Target: the cadmium resistance transcriptional regulatory protein CadC from Lactococcus lactis subsp. lactis.

Target sequence: MNNEICEITCIHEDKVNRAKSKLANFDTPSVSGFFKILSDENRLKIVHALVHEDELCVCDIANIIDASVATTSHHLNSLKKLGVVDSHKDGKLVYYFIKNIKILNLMELGVNFKEEVLA

Starting minibinder: NDANDPNGDSPRKKRKRARLRRLKKIVLGHYAIIRALKAQYKAAGGDKKLKAALMMQIKGVEAAALAVLNQ

Predicted starting complex, target first:
């Protein structure tokens, strides 16, 4: 058996220590949670619809994504907790709108991720 | 009991929503321009001078869109 054994450390300690130091200042749980919330197809459909309309009520969003009002409200609450959307009441209806417009860039990058890099 | 409810839809909240709506439309407009410029870039074929000019325009509009997003 041909083993390429690292009998002593193959570790470049200065590189490892620098990386660990930088990682200690990176809020991995928050960033991971952010991406998990946005990885859901229905939540992405909701964000896409709210990008292209000024605001939408919950019932209209439910019809756009072909889901129940209850399921749609759950998605909207998740997006609101993340700070992506916010809501306001106008009469008896609750309307949702994009709160953090930086989501537009994230959506654009996701759509264009596999595009050939233009030089 | 009334117009001063901090949980209500205050004039300040309405102005903030209107500003966000306006900035969103501006960014979407920049993205439409970028898409059109990229189509022109692809259609330019081997015209290196035209492609370089289009790339400068694309990068300029991308930077403008990012500037709006960071307001």
């Amino acid at each position: 058996m041909n083993n390429e054994i690292c009998e002593i450390t193959c570790i470049h300690e200065d590189k490892v220590n620098r990386a660990k130091s930088k990682l200690a200042n990176f809020d991995t749980p928050s960033v991971s949670g952010f991406f998990k919330i946005l990885s859901d197809e229905n939540r992405l459909k909701i964000v896409h619809a709210l990008v292209h309309e000024d605001e939408l009520c919950v019932c209209d969003i439910a019809n756009i994504i072909d889901a129940s009002v209850a399921t749609t409200s759950h998605h909207l609450n998740s997006l609101k907790k993340l700070g992506v959307v916010d809501s306001h009441k106008d009469g008896k209806l609750v309307y949702y709108f994009i709160k953090n417009i930086k989501i537009l860039n994230l959506m654009e990058l996701g759509v264009n991720f596999k595009e050939e890099v233009l030089a | 009991n009334d117009a001063n409810d901090p949980n209500g839809d205050s004039p300040r909240k309405k102005r903030k929503r209107a500003r966000l709506r306006r900035l969103k439309k501006i960014v979407l407009g920049h993205y439409a321009i970028i898409r059109a410029l990229k189509a022109q870039y692809k259609a330019a074929g081997g015209d290196k001078k035209l492609k370089a000019a289009l790339m400068m325009q694309i990068k300029g509009v991308e930077a403008a869109a990012l500037a709006v997003l960071n307001q």

Every structure and outcome below reflects how a prediction model sees the interface, and none has been measured in a laboratory.

## Round 1: K24, Y41, L69

The binder mutations K24→L, Y41→F and L69→H are together predicted to be neutral, so the starting design remains the incumbent. In helix 1, K24 hydrogen-bonds to the backbone of target L50, V51 and E53. Leucine cannot do this, but adds packing against target I98 and I101, which may compensate. F41 keeps the contact with target L118 and adds V117, while H69, in helix 2, only grazes target I101 and K102.

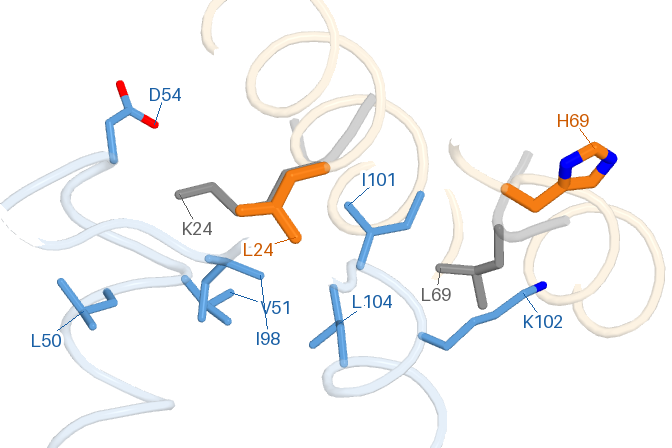
K24→L and L69→H, with old side chains in gray, new ones in orange, and target residues including V51, I98, I101 and L104 in blue. Throughout, dashed lines are the polar contacts of just the one model drawn; a bond that most other predictions lack is treated as absent in the text.

## Round 2: L69

L69→S comes out level with the incumbent and is not kept. Leucine rests against target I101, K102 and N105, whereas serine retains the first two contacts and hydrogen-bonds to N105. This partly polar patch appears not to require a large hydrophobic side chain.

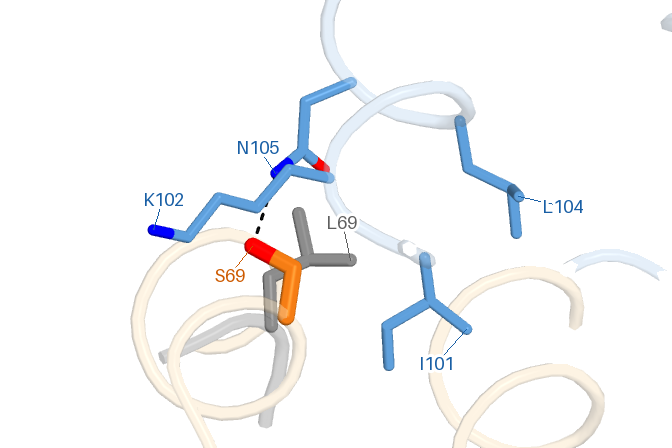
L69→S beside target I101, K102, L104 and N105.

## Round 3: R21, Y31, L69

R21→E, Y31→S and L69→I fall far behind in the prediction and are discarded. The binder can no longer be placed reliably, so only the old contacts offer clues. R21 forms a salt bridge with target D54, which glutamate could repel, and Y31 covers target L104 and E108 with a ring that serine lacks. No single mutation can be blamed.

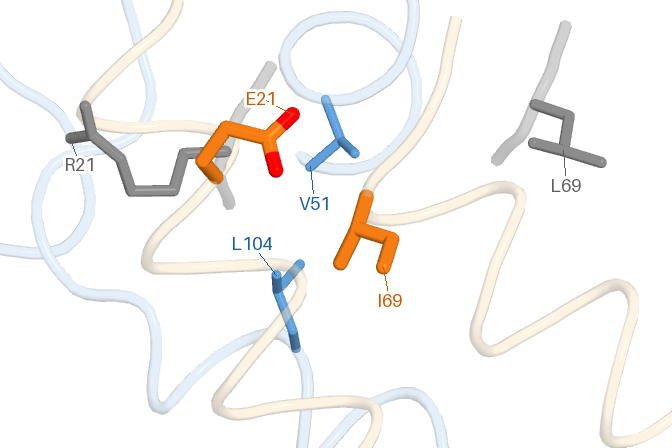
L69→I and R21→E with target V51 and L104, the old binder superimposed on the new pose.

## Round 4: I58

For I58→V, in helix 2, the prediction is neutral and the incumbent stands. Isoleucine only brushes target L118, and the shorter valine makes no lasting contact. Binder K38, Y41 and M55 stop packing against L118, but Y41 hydrogen-bonds to its backbone and binder K42 pairs with target E115, possibly offsetting the loss.

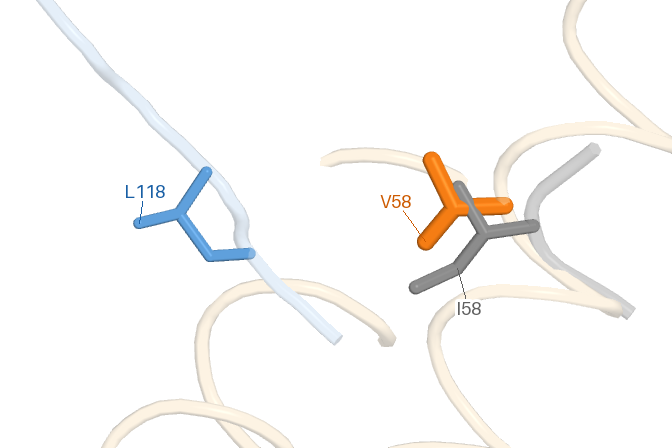
I58→V near target L118.

## Round 5: R17, R21, L69

Combining R17→M, R21→I and L69→E is predicted to be strongly deleterious, and none is retained. In the incumbent, R17 of helix 1 lies against target strand residues H88 and F97, R21 pairs with target D54, and L69 meets the target helix around I101. All three patches change at once and no dependable pose emerges, leaving the cause unresolved.

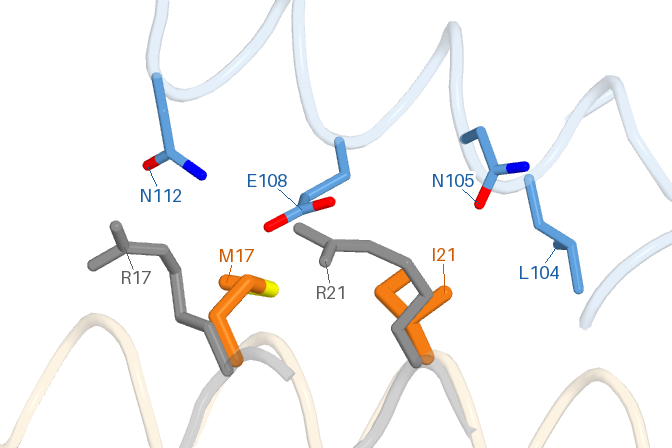
R21→I and R17→M with target L104, N105, E108 and N112, the old binder overlaid on the new pose.

## Round 6: R17

R17→W alone comes out behind the incumbent and is dropped. Arginine's packing against target H88 and F97 gives way to an uncertain placement of the binder. A long, flexible, cationic side chain may suit these aromatic residues better than a bulky, rigid ring.

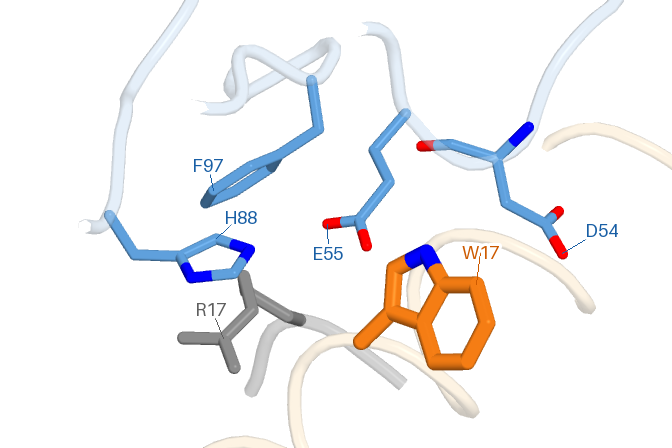
R17→W with target D54, E55, H88 and F97.

## Round 7: R17, Y31, L69

With R17→N, Y31→L and L69→W, the design lands far behind in the prediction, and the incumbent holds. Its new contacts are too uncertain to interpret. Asparagine may be too short to reach target H88 and F97, and leucine cannot reproduce Y31's hydrogen bond to the backbone of target N105, but these effects cannot be separated from the added bulk of W69.

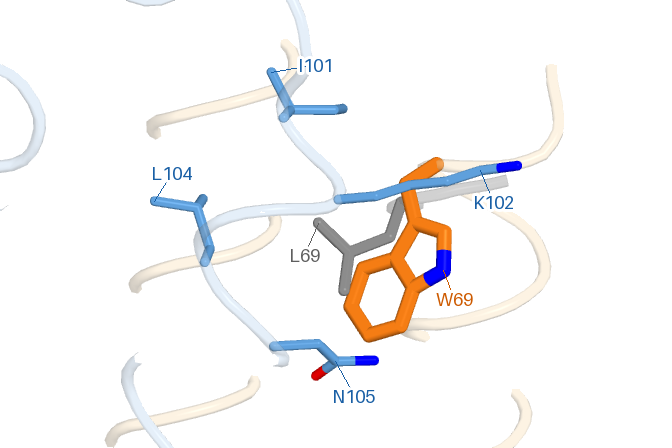
L69→W with target I101, K102, L104 and N105.

## Round 8: K38, Y41

K38→N and Y41→T, late in helix 1, are predicted to be deleterious and are not adopted. K38 forms a salt bridge with target E115, and both original residues pack against target L118. Neither shorter replacement keeps a steady contact, and binder M55 also loses L118. Holding the target's C-terminal tail seems to take side chains with reach.

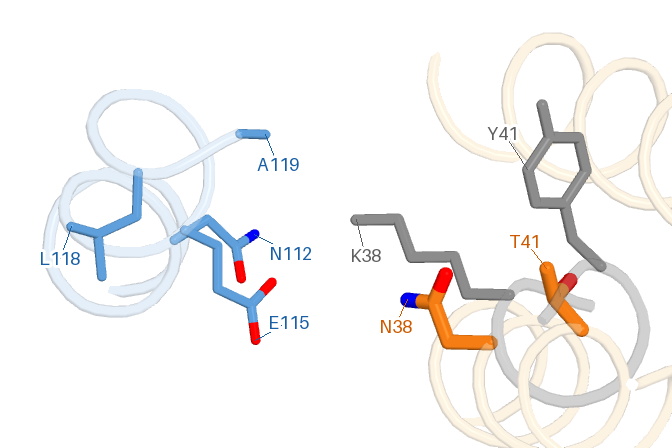
K38→N and Y41→T with target N112, E115, L118 and A119.

## Round 9: L28, Y31

The pair L28→W and Y31→Q comes out behind in the prediction and is set aside. L28, midway along helix 1, sits against hydrophobic target V51 and L104, whereas tryptophan lies against target H52 instead. Q31 still touches target L104 and E108, with its backbone hydrogen-bond partner shifting from N105 to L104. The salt bridge from binder K38 to target E115 also disappears. Lost leucine packing is a plausible cause, though it is not tested alone.

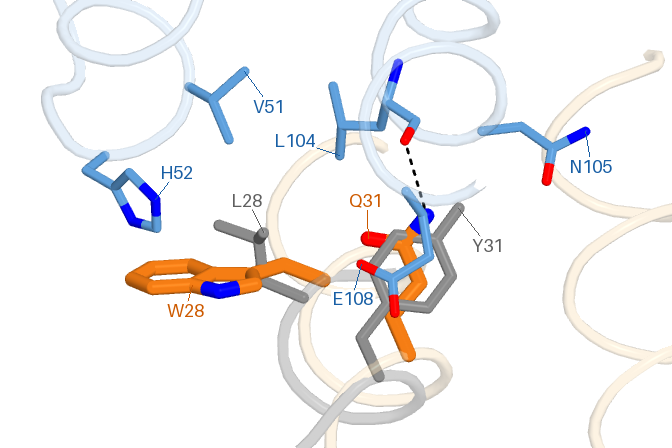
Y31→Q and L28→W with target V51, H52, L104, N105 and E108.

## Round 10: R21

R21→I is predicted to be beneficial, and this variant becomes the incumbent. Isoleucine gives up the salt bridge with target D54 but still packs against it, and binder K24 gains a contact with target I98. A compact side chain may let helix 1 settle more snugly. The result also shows that R21→I alone does not account for the decline in round 5.

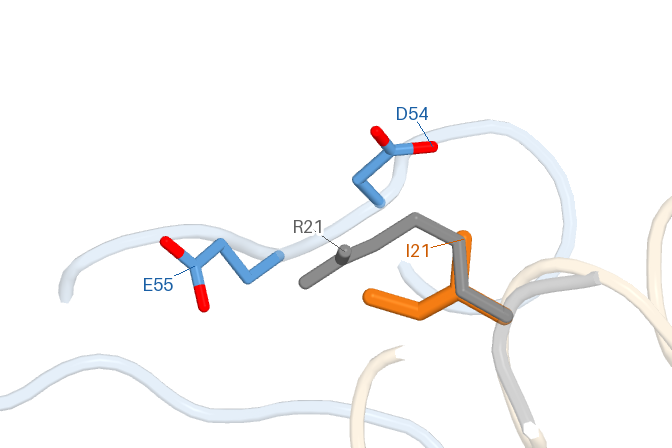
R21→I beside target D54 and E55.

## Round 11: K24

K24→M is strongly deleterious in the prediction, so lysine stays. Its hydrocarbon stem lies against target V51, I98 and L104, while its amino group hydrogen-bonds to the backbone of target L50, V51 and E53. Methionine has similar length but no such donor, and the binder finds no reliable pose. Losing those bonds probably matters, although leucine is tolerated in round 1, so side-chain shape or the surrounding mutations likely contribute too.

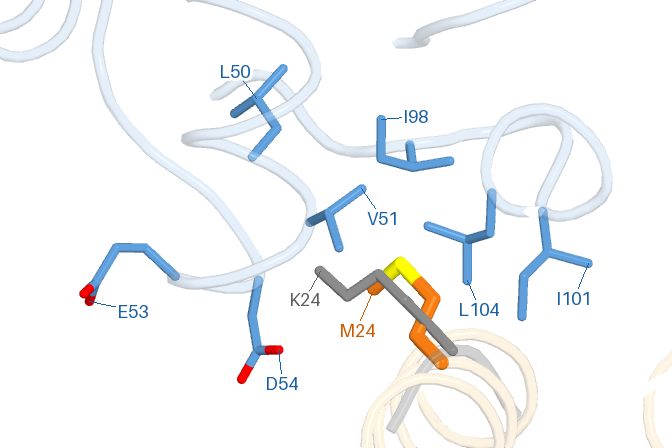
K24→M among target L50, V51, E53, I98 and L104.

## Round 12: D9, A67, V68

D9→N, A67→V and V68→T come out ahead in the prediction, and all three join the incumbent. In the binder's N-terminal loop, D9 packs against and hydrogen-bonds to target H88. N9 keeps the hydrogen bond and trades the packing for a bond to the backbone of target K89. In helix 2, position 67 still lacks a steady contact, position 68 still skims target I101, and M55 gains target A119. Asparagine's amide, which can both donate and accept hydrogen bonds, offers a possible explanation, but its share is not isolated.

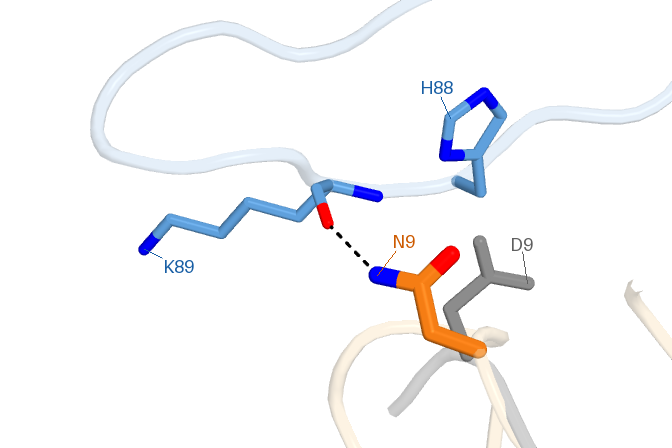
D9→N beside target H88 and K89.

## Round 13: N7, Y31, K48

N7→D, Y31→Q and K48→E leave the prediction essentially unchanged and are not carried forward. Binder position 7 keeps its packing and backbone-to-backbone hydrogen bond with target K89, and position 48 has no steady contact either way. Q31 touches target E108 and bonds to the backbone of target L104. Its tolerance here points toward L28→W as the liability in round 9, although the backgrounds differ.

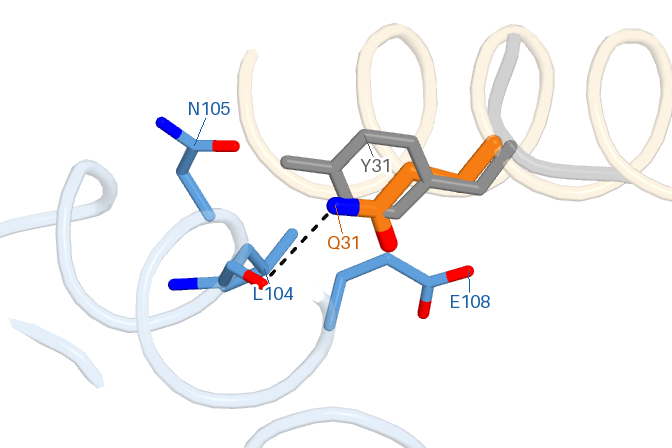
Y31→Q with target L104, N105 and E108.

## Round 14: V61, L66

V61→H and L66→Q, both in helix 2, are predicted to be beneficial and enter the incumbent. Before and after, position 61 makes no persistent target contact and position 66 only grazes target N105. The contacts do not explain the gain.

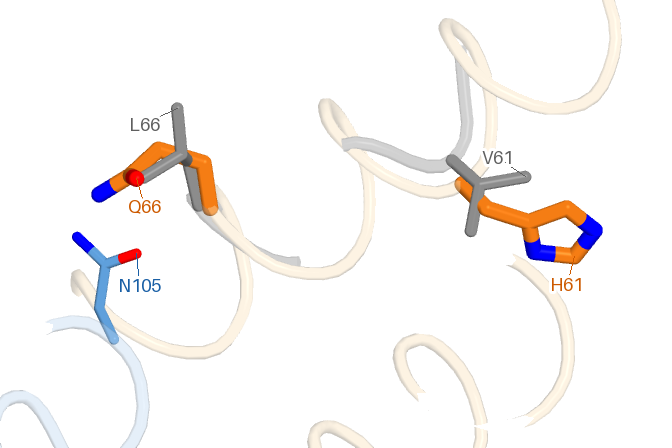
L66→Q and V61→H with target N105.

## Round 15: I33, E62

I33→Q in helix 1 and E62→D in helix 2 are predicted to be neutral, leaving the incumbent in place. Neither position steadily engages the target in either form. Binder Y31 gains a hydrogen bond to target N105, and binder K42 a salt bridge to target E115, without evident benefit.

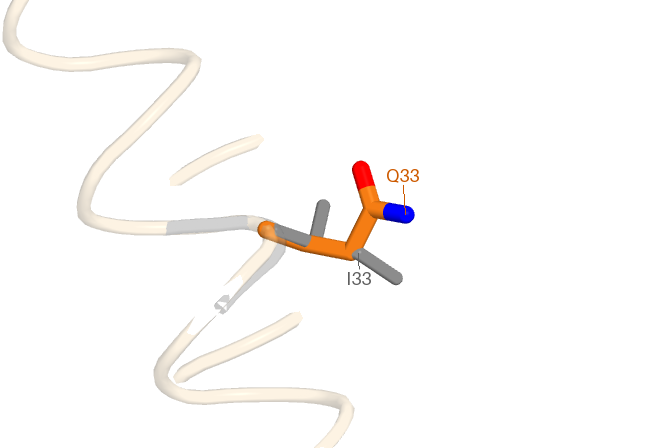
I33→Q, with no target residue close enough to be drawn.

## Round 16: N7, R17, K24

N7→D, R17→L and K24→L put the design far behind in the prediction and are rejected. No trustworthy pose remains. N7→D and K24→L each appear in an earlier neutral combination, which casts suspicion on losing R17 from target H88 and F97. Removing K24's hydrogen bonds may add to the cost.

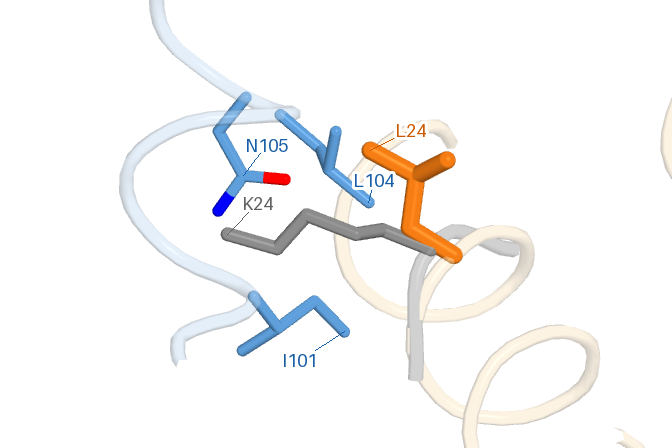
K24→L with target I101, L104 and N105, the old binder aligned to the new pose.

## The best design

The best design is the round 14 variant, carrying D9→N, R21→I, V61→H, L66→Q, A67→V and V68→T. It comes out far ahead of the start in the prediction, with moderate confidence in the modelled interface.

Final sequence: NDANDPNGNSPRKKRKRARLIRLKKIVLGHYAIIRALKAQYKAAGGDKKLKAALMMQIKGHEAAAQVTLNQ

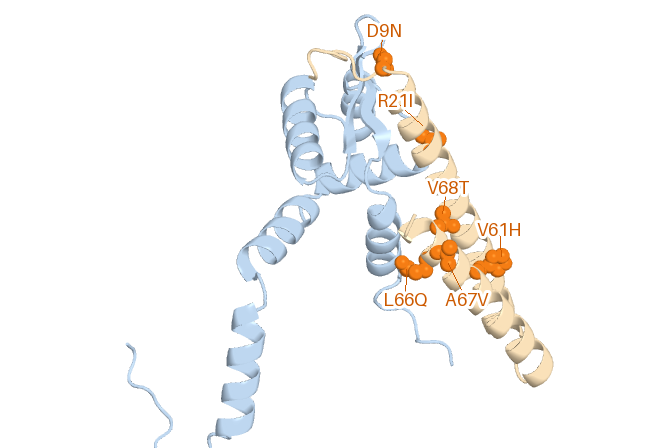
The final complex, with the target in pale blue, the binder in pale orange and side chains that differ from the start as orange spheres.

## What CadC wants from a binder

The predictions favor an interface carried by binder helix 1. At its center, hydrophobic L23, V27 and L28 cover target V51, I101 and L104, while K24 supplies both packing and hydrogen bonds to the target backbone. At one end, arginine is favored at position 17, against target H88 and F97: every variant replacing it falls behind, though only tryptophan is tested alone. At the other end, the target's E115 and L118 appear to suit a long cationic residue at binder position 38 and an aromatic one at 41.

Isoleucine is preferred to arginine at binder position 21, despite the nearby acidic target D54. In the best design, binder N7 and N9 also hydrogen-bond to the target strand at H88 and K89. Binder position 31 tolerates glutamine in one combination, and 69 accepts serine. The predictions argue against methionine at 24, shortening 38 and 41 together, and probably a bulky ring at 28.